The target is an Hpt domain-containing protein from Rhodobacterales: MIDWDRVTRLRDDVGEDAFAEVKDMFVVETERVLSQFAAGGSGQWEEDFHSLKSSALNMGFEEVARLCQDAELRARTGAAGPADAAAVTASFKASMAAFEQGLAP

The starting design is a 64-residue minibinder: MSLERVLKRVLEILEEKYGKLSEAQEKQFLEEAEKYVKENGIDPYDFVDLAVAAFKIYLRLRAQ

This is the structural model for those sequences.
């Protein structure tokens, strides 16, 4: 699910060209982090989920942010694992599809 | 993750897409980005806010 008010605020704040590039960098970085989870993790689950949560909130990916928040809390007690990464990955892919449809005129 | 590490990651992404800066320009990028982030209280874990600040600095240096 996408928070389109947040998306609009970011786009207005940075301008269209910067917004497009920031979106692309967000996608590249998110995919990189998620692929590291699929390959056995980075060893820094708490920090990685915290960073993804912050980035997702700014991009209006509110479902991704919620799942990252849940995973971050589990990571603090050593309880995070591949299921958390899978849930975030699935939400990210669905949210990207919704995001791209919502950006099209 | 340290602020410097995140900014280097952003720089790496930008250099792959738009072209590599000189070694001196890379140093200037990090110095200016860190100063801007600290002066504006930007969360070092917020990749998107860091990318916004860093992208504008990168473009200015790249255009020189």
């Amino acid at each position: 699910m996408i928070d389109w008010d947040r998306v609009t605020r970011l786009r207005d704040d940075v301008g269209e060209d910067a917004f497009a590039e920031v979106k692309d960098m967000f996608v590249v970085e998110t995919e990189r982090v998620l692929s590291q989870f699929a390959a056995g993790g980075s060893g820094q689950w708490e920090e990685d989920f915290h960073s993804l949560k912050s980035s997702a909130l700014n991009m209006g990916f509110e479902e991704v942010a919620r799942l990252c928040q849940d995973a971050e809390l589990r990571a603090r007690t050593g309880a995070a694992g591949p299921a958390d990464a899978a849930a975030v990955t699935a939400s990210f892919k669905a949210s990207m599809a919704a995001f791209e449809q919502g950006l099209a005129p | 993750m340290s602020l410097e590490r995140v900014l280097k990651r952003v720089l790496e992404i930008l250099e792959e897409k738009y072209g590599k800066l000189s070694e001196a320009q890379e140093k200037q990028f990090l110095e200016e980005a860190e100063k801007y982030v600290k002066e504006n209280g930007i969360d070092p874990y917020d990749f998107v806010d860091l990318a916004v600040a860093a992208f504008k600095i990168y473009l200015r240096l790249r255009a020189q």

The site is helical. Target Val14, Ala18, Val22, Met25, Phe26, Val28 and Met59 offer nonpolar surface, accompanied by acidic Glu21, Asp24 and Glu29 and a polar stretch from Glu47 to Asn58. The binder meets it with helices 1 and 3 and the loop preceding helix 3. All structures and outcomes here are computed predictions, not experimental measurements.

## Mutant 1

The binder receives p.Arg5Leu, p.Arg9Asp and p.Val52Phe. Originally, Arg5 grazes target Gln44, Arg9 forms a salt bridge with target Glu29, and Val52 rests against target Val14 and Val22.

Predicted affinity stays about level, and the starting design is kept. Phe52 additionally reaches target Leu10, Ala18 and Phe19, while Asp9 puts like charge beside target Glu29. Added packing may offset the lost bridge.

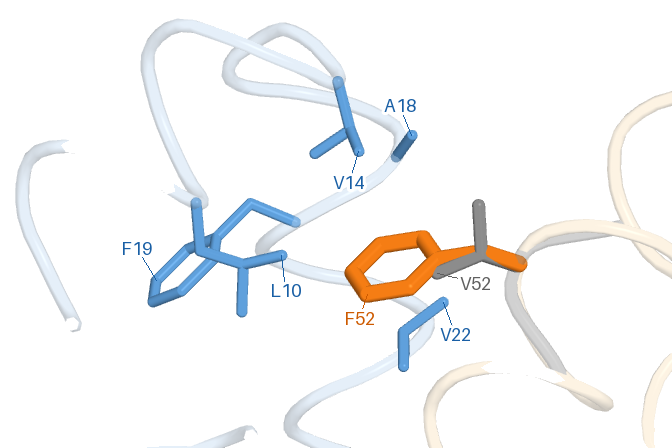
The p.Val52Phe edit, with the old side chain gray, the new orange, and target Leu10, Val14, Ala18, Phe19 and Val22 blue. Throughout, dashed lines are the polar contacts of just the one model drawn; the text follows the consensus of the predictions, so the two can differ.

## Mutant 2

The edits are p.Leu14His and p.Lys56Leu. Leu14 lies against target Glu21 and Met25, whereas Lys56 has no lasting target contact.

Computed affinity is reduced, and the mutant cannot be placed reliably. Polar histidine may suit target Met25 less well than leucine does, although neither edit is tested alone.

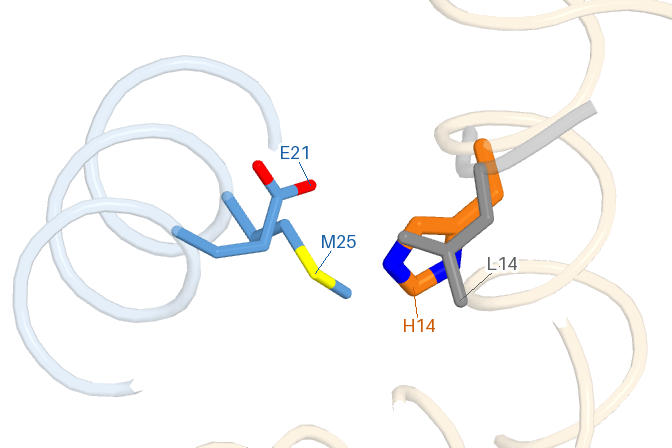
The p.Leu14His edit beside target Glu21 and Met25.

## Mutant 3

Two arginines enter through p.Tyr18Arg and p.Val48Arg. Tyr18 hydrogen-bonds to target Glu21, and Val48 nestles among target Val22, Phe26, Ser55, Asn58 and Met59.

With these edits, modelled affinity falls, and no dependable complex emerges. A long, charged side chain probably fits poorly in valine's largely nonpolar niche.

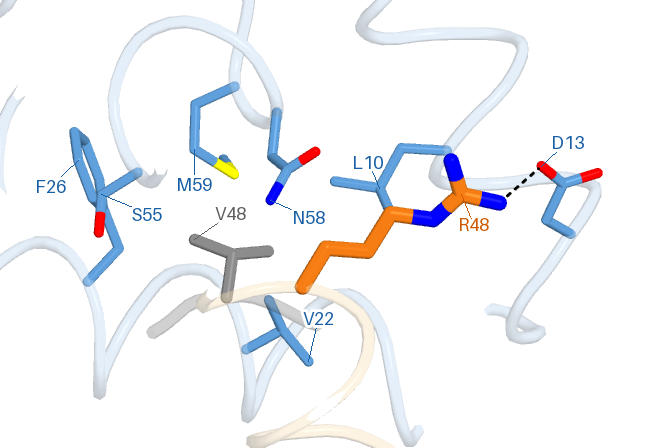
The p.Val48Arg edit with target residues including Val22, Phe26, Ser55, Asn58 and Met59.

## Mutant 4

Here p.Tyr18Phe accompanies p.Asp46Leu. Tyr18 hydrogen-bonds to target Glu21, while Asp46, in the binder's loop, touches target Ser54 and hydrogen-bonds to target Asn58.

Predicted binding drops, leaving the geometry uncertain. Neither new side chain can form a hydrogen bond, so either loss could contribute.

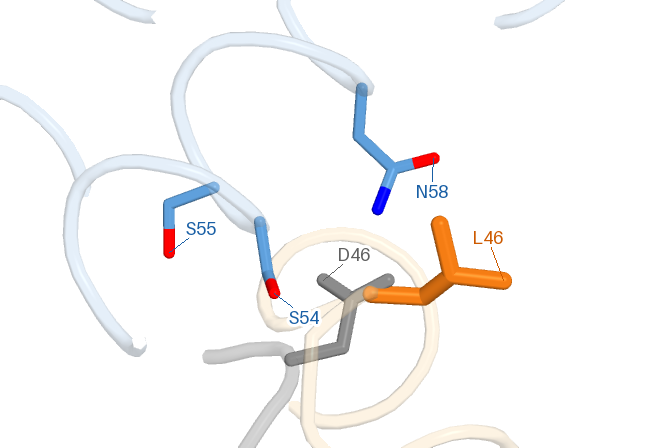
The p.Asp46Leu edit, superimposed on the earlier pose, with target Ser54, Ser55 and Asn58.

## Mutant 5

This mutant combines p.Arg9Ala, p.Asp46Leu and p.Ala51Leu. The original residues engage target Glu29, Asn58 and Met25, respectively.

The combination is predicted to be unfavorable and gives no trustworthy arrangement. Lost polar interactions and crowding at binder position 51 are both plausible causes.

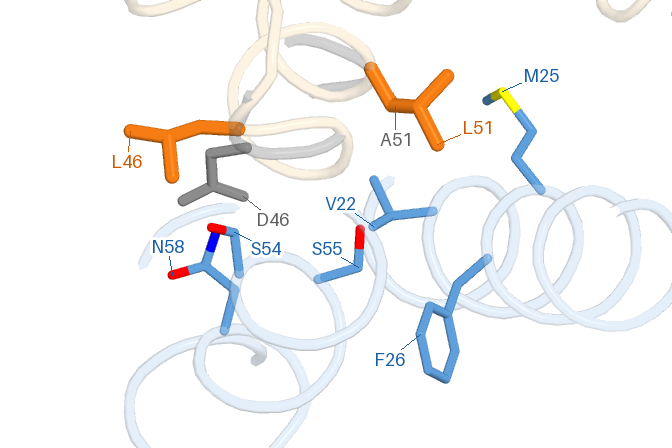
The p.Asp46Leu and p.Ala51Leu edits with target residues including Val22, Met25, Ser54 and Asn58.

## Mutant 6

The edits p.Arg5His and p.Asp46Ile replace a glancing neighbor of target Gln44 and the hydrogen-bond partner of target Asn58.

Relative to the best design so far, expected affinity falls, and the binder's placement is unresolved. Replacing Asp46 is common to this and the previous two mutants, suggesting that its polar contact matters.

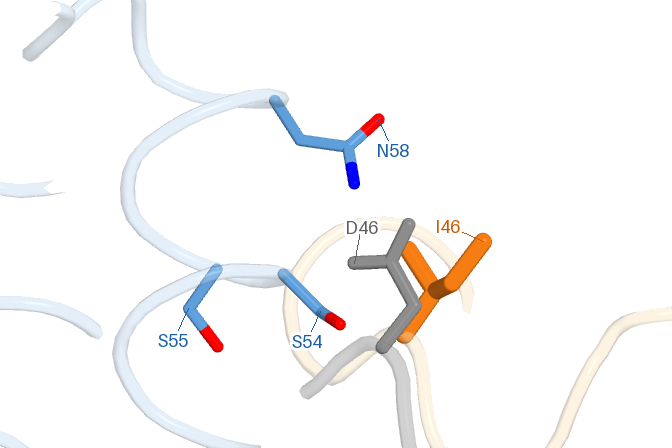
The p.Asp46Ile edit near target Ser54, Ser55 and Asn58.

## Mutant 7

The binder takes p.Tyr18Trp, p.Phe55Asp and p.Lys56Thr. Tyr18 bonds to target Glu21, Phe55 covers target Ala18 and Glu21, and Lys56 lacks a steady partner.

Computed affinity is essentially unchanged, and the edits are set aside. Trp18 still touches target Glu21, but Asp55 brings like charge near it, and binder Lys17 loses its salt bridges. The contacts do not explain this tolerance.

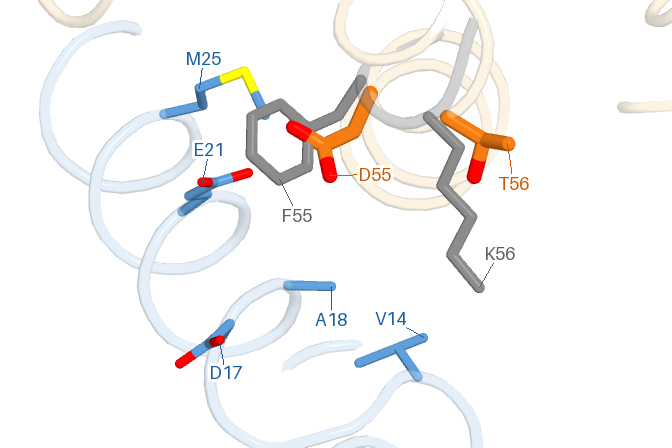
The p.Phe55Asp and p.Lys56Thr edits with target Val14, Asp17, Ala18, Glu21 and Met25.

## Mutant 8

Next come p.Met1Asn and p.Phe55His. Met1 makes a backbone hydrogen bond with target Glu47, and Phe55 lies over target Ala18 and Glu21.

With both introduced, predicted affinity holds roughly steady, so the starting design remains. Asn1 disengages, while His55 keeps phenylalanine's neighbors and adds target Met25. The terminal hydrogen bond appears dispensable.

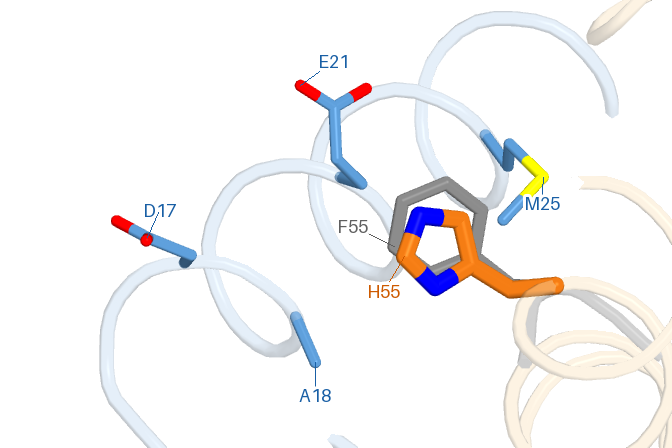
The p.Phe55His edit beside target Asp17, Ala18, Glu21 and Met25.

## Mutant 9

Helix 1 receives p.Leu14Phe and p.Lys17Arg. Leu14 contacts target Glu21 and Met25, and Lys17 forms salt bridges with target Glu21 and Asp24.

Modelled binding drops, with no reliable pose. Nonpolar character and charge are conserved, so size or shape may be responsible.

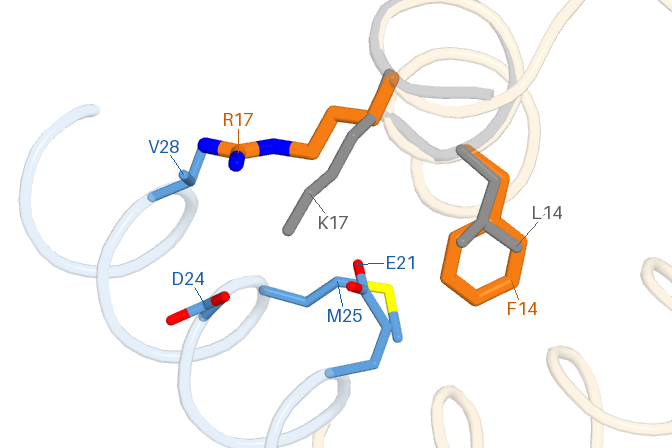
The p.Lys17Arg and p.Leu14Phe edits, overlaid on the earlier pose, with target Glu21, Asp24, Met25 and Val28.

## Mutant 10

The pair is p.Arg5Ala and p.Leu14Arg. Arg5 only brushes target Gln44, whereas Leu14 presses against target Glu21 and Met25.

The predicted effect is unfavorable, and the new contacts are uncertain. Although arginine could pair with target Glu21, every mutant replacing Leu14 fares worse, suggesting a preference for a moderately sized aliphatic side chain.

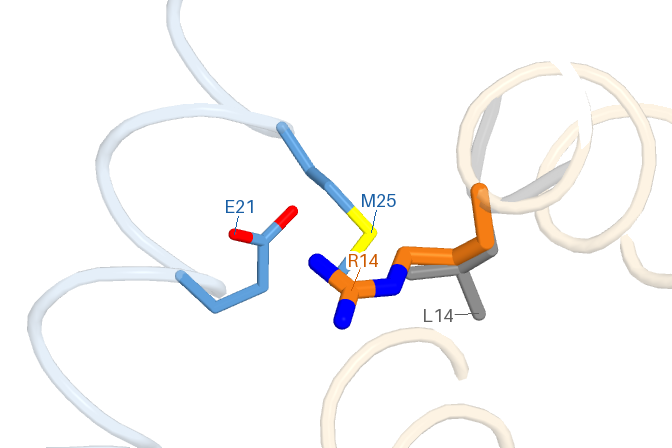
The p.Leu14Arg edit, placed on the earlier pose, with target Glu21 and Met25.

## Mutant 11

This mutant carries p.Arg9Lys, p.Asp46Ser and p.Val48Phe. Arg9 pairs with target Glu29, Asp46 bonds to target Asn58, and Val48 sits beside target Phe26 and Met59.

For this mutant, computed affinity falls, and no convincing complex appears. Phenylalanine, like arginine earlier, may be too large at position 48, though the other edits could contribute.

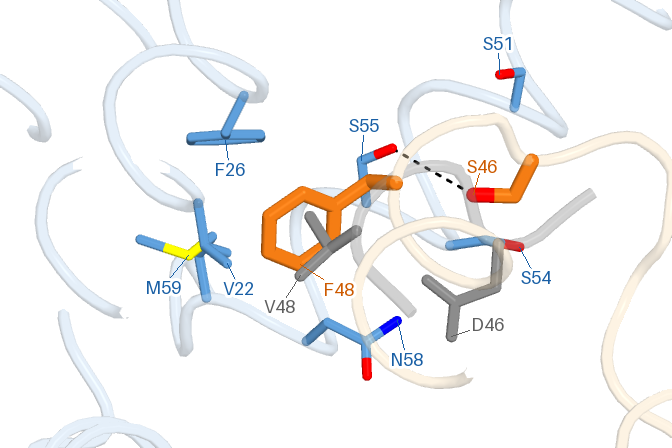
The p.Val48Phe and p.Asp46Ser edits with target residues including Phe26, Ser54, Asn58 and Met59.

## Mutant 12

The edits are p.Ile13Met and p.Phe55Leu. Ile13 rests on target Met25 and Val28, and Phe55 on target Ala18 and Glu21.

Predicted affinity is greatly improved, and both edits are carried forward. Met13 extends its contacts to target Glu29, while Leu55 keeps the old partners. Binder Asp46 now also packs against target Asn58, and binder Asp49 hydrogen-bonds to it. Flexible methionine and smaller leucine may let the helices seat better, but their contributions cannot be separated.

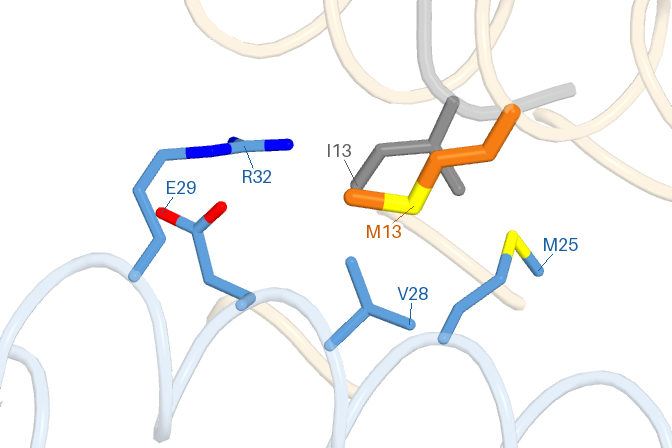
The p.Ile13Met edit with target Met25, Val28, Glu29 and Arg32.

## Mutant 13

The updated design receives p.Met1Ser and p.Asp49Glu. Met1 touches target Glu47 and makes a backbone hydrogen bond with it, while Asp49 bonds to target Asn58.

With these edits, expected affinity rises, giving a new best design so far. Ser1 has no persistent target contact and Glu49 merely skims target Asn58, so the contacts leave the gain unexplained.

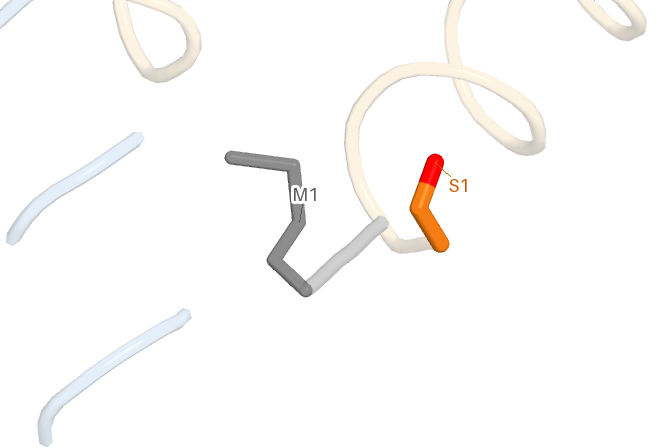
The p.Met1Ser edit, with the old binder overlaid on the new pose and no target residue near enough to draw.

## Mutant 14

The loop takes p.Tyr45Glu and p.Asp46Thr. Tyr45 spans target Glu47, His50 and Ser51, and Asp46 engages target Ser54 and Asn58.

Predicted binding drops sharply, and the edits are discarded. Glu45 hydrogen-bonds to target His50 and retains the backbone bond with target Ser51, but packs less widely. Thr46 loses target Asn58. New backbone bonds to target Ser55 apparently cannot compensate.

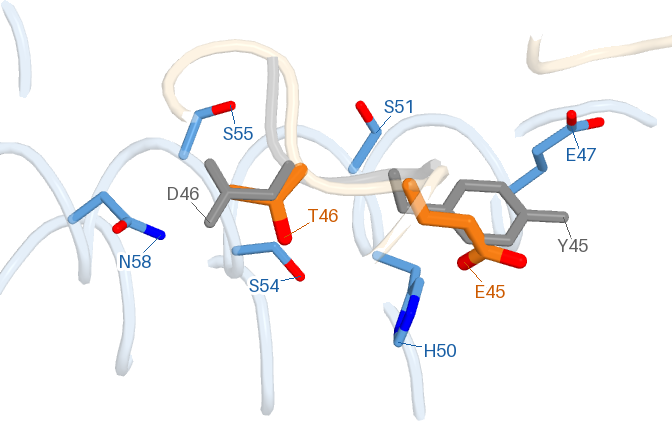
The p.Tyr45Glu and p.Asp46Thr edits with target Glu47, His50, Ser51, Ser54, Ser55 and Asn58.

## Mutant 15

Here p.Met13Phe joins p.Tyr45Asp. Met13 lies along target Met25, Val28 and Glu29, and Tyr45 along target Glu47, His50 and Ser51.

The computed effect is strongly unfavorable, and neither edit is kept. Phe13 trades target Glu29 for Asp24, and Asp45 places negative charge near target Glu47. Both mutants with an acid at position 45 suffer heavily, which suggests a role for the ring without isolating it.

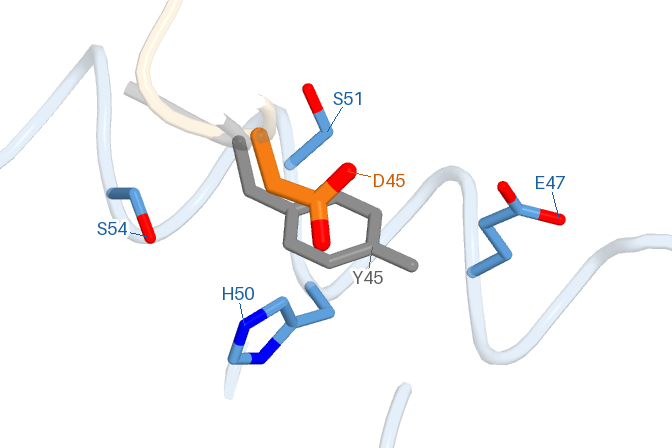
The p.Tyr45Asp edit beside target Glu47, His50, Ser51 and Ser54.

## Mutant 16

Helix 1 receives p.Glu4Arg, p.Val10Ile and p.Tyr18Asn. Glu4 has no regular target contact, Val10 touches target Met25, and Tyr18 hydrogen-bonds to target Glu21.

Relative to the best design so far, predicted affinity rises, and all three edits are retained. Arg4 stays uninvolved, while Ile10 and Asn18 only graze the former partners. These contacts do not account for the gain, although added positive charge might complement the acidic site.

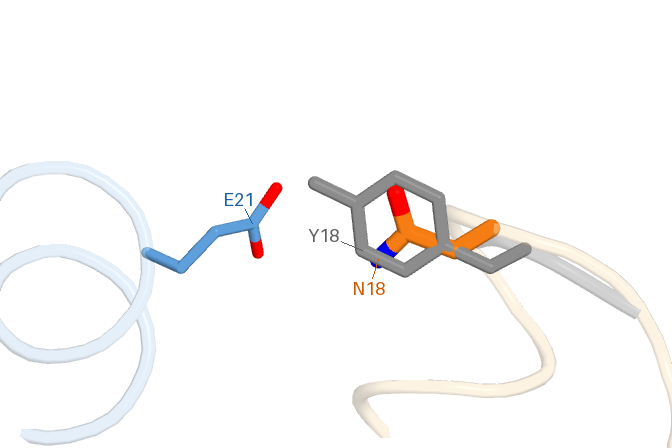
The p.Tyr18Asn edit beside target Glu21.

## The resulting design

The best design overall is mutant 16: SSLRRVLKRILEMLEEKNGKLSEAQEKQFLEEAEKYVKENGIDPYDFVELAVAALKIYLRLRAQ

It carries p.Met1Ser, p.Glu4Arg, p.Val10Ile, p.Ile13Met, p.Tyr18Asn, p.Asp49Glu and p.Phe55Leu. Its interface is confidently modelled, and it is predicted to bind far better than the starting design.

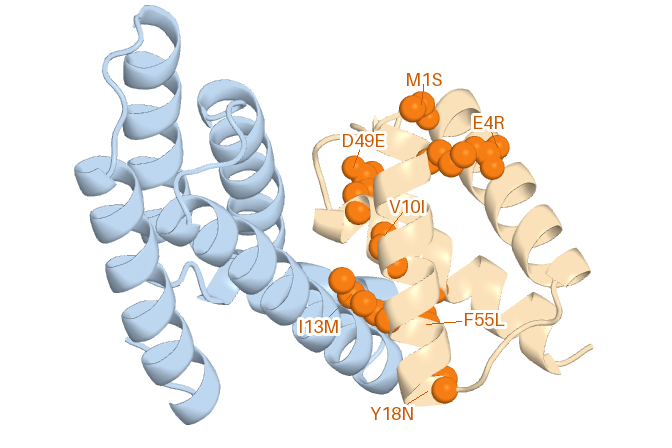
The whole final complex, with the target pale blue, the binder pale orange, and side chains differing from the start as orange spheres.

## What the target favors

The predictions favor nonpolar side chains matched to the available space. Binder Met13, Leu14 and Phe47 gather around target Met25, Val48 fits against target Phe26 and Met59, and Ala51 and Val52 meet target Val22. Methionine at 13 together with leucine at 55 gives the largest predicted gain. Phe47 is never varied, so its role rests on contacts alone.

Around this core, the favored binder keeps aromatic Tyr45 against target His50, Asp46 as a hydrogen-bond acceptor for target Asn58, and positive Arg9 and Lys17 opposite the target's acids. The original hydrogen bonds at binder positions 1 and 18 appear expendable.

The predictions argue against bulky residues at binder position 48, acids at 45, and replacement of Leu14 or Asp46. Because every mutant combines edits, each of these preferences remains an inference.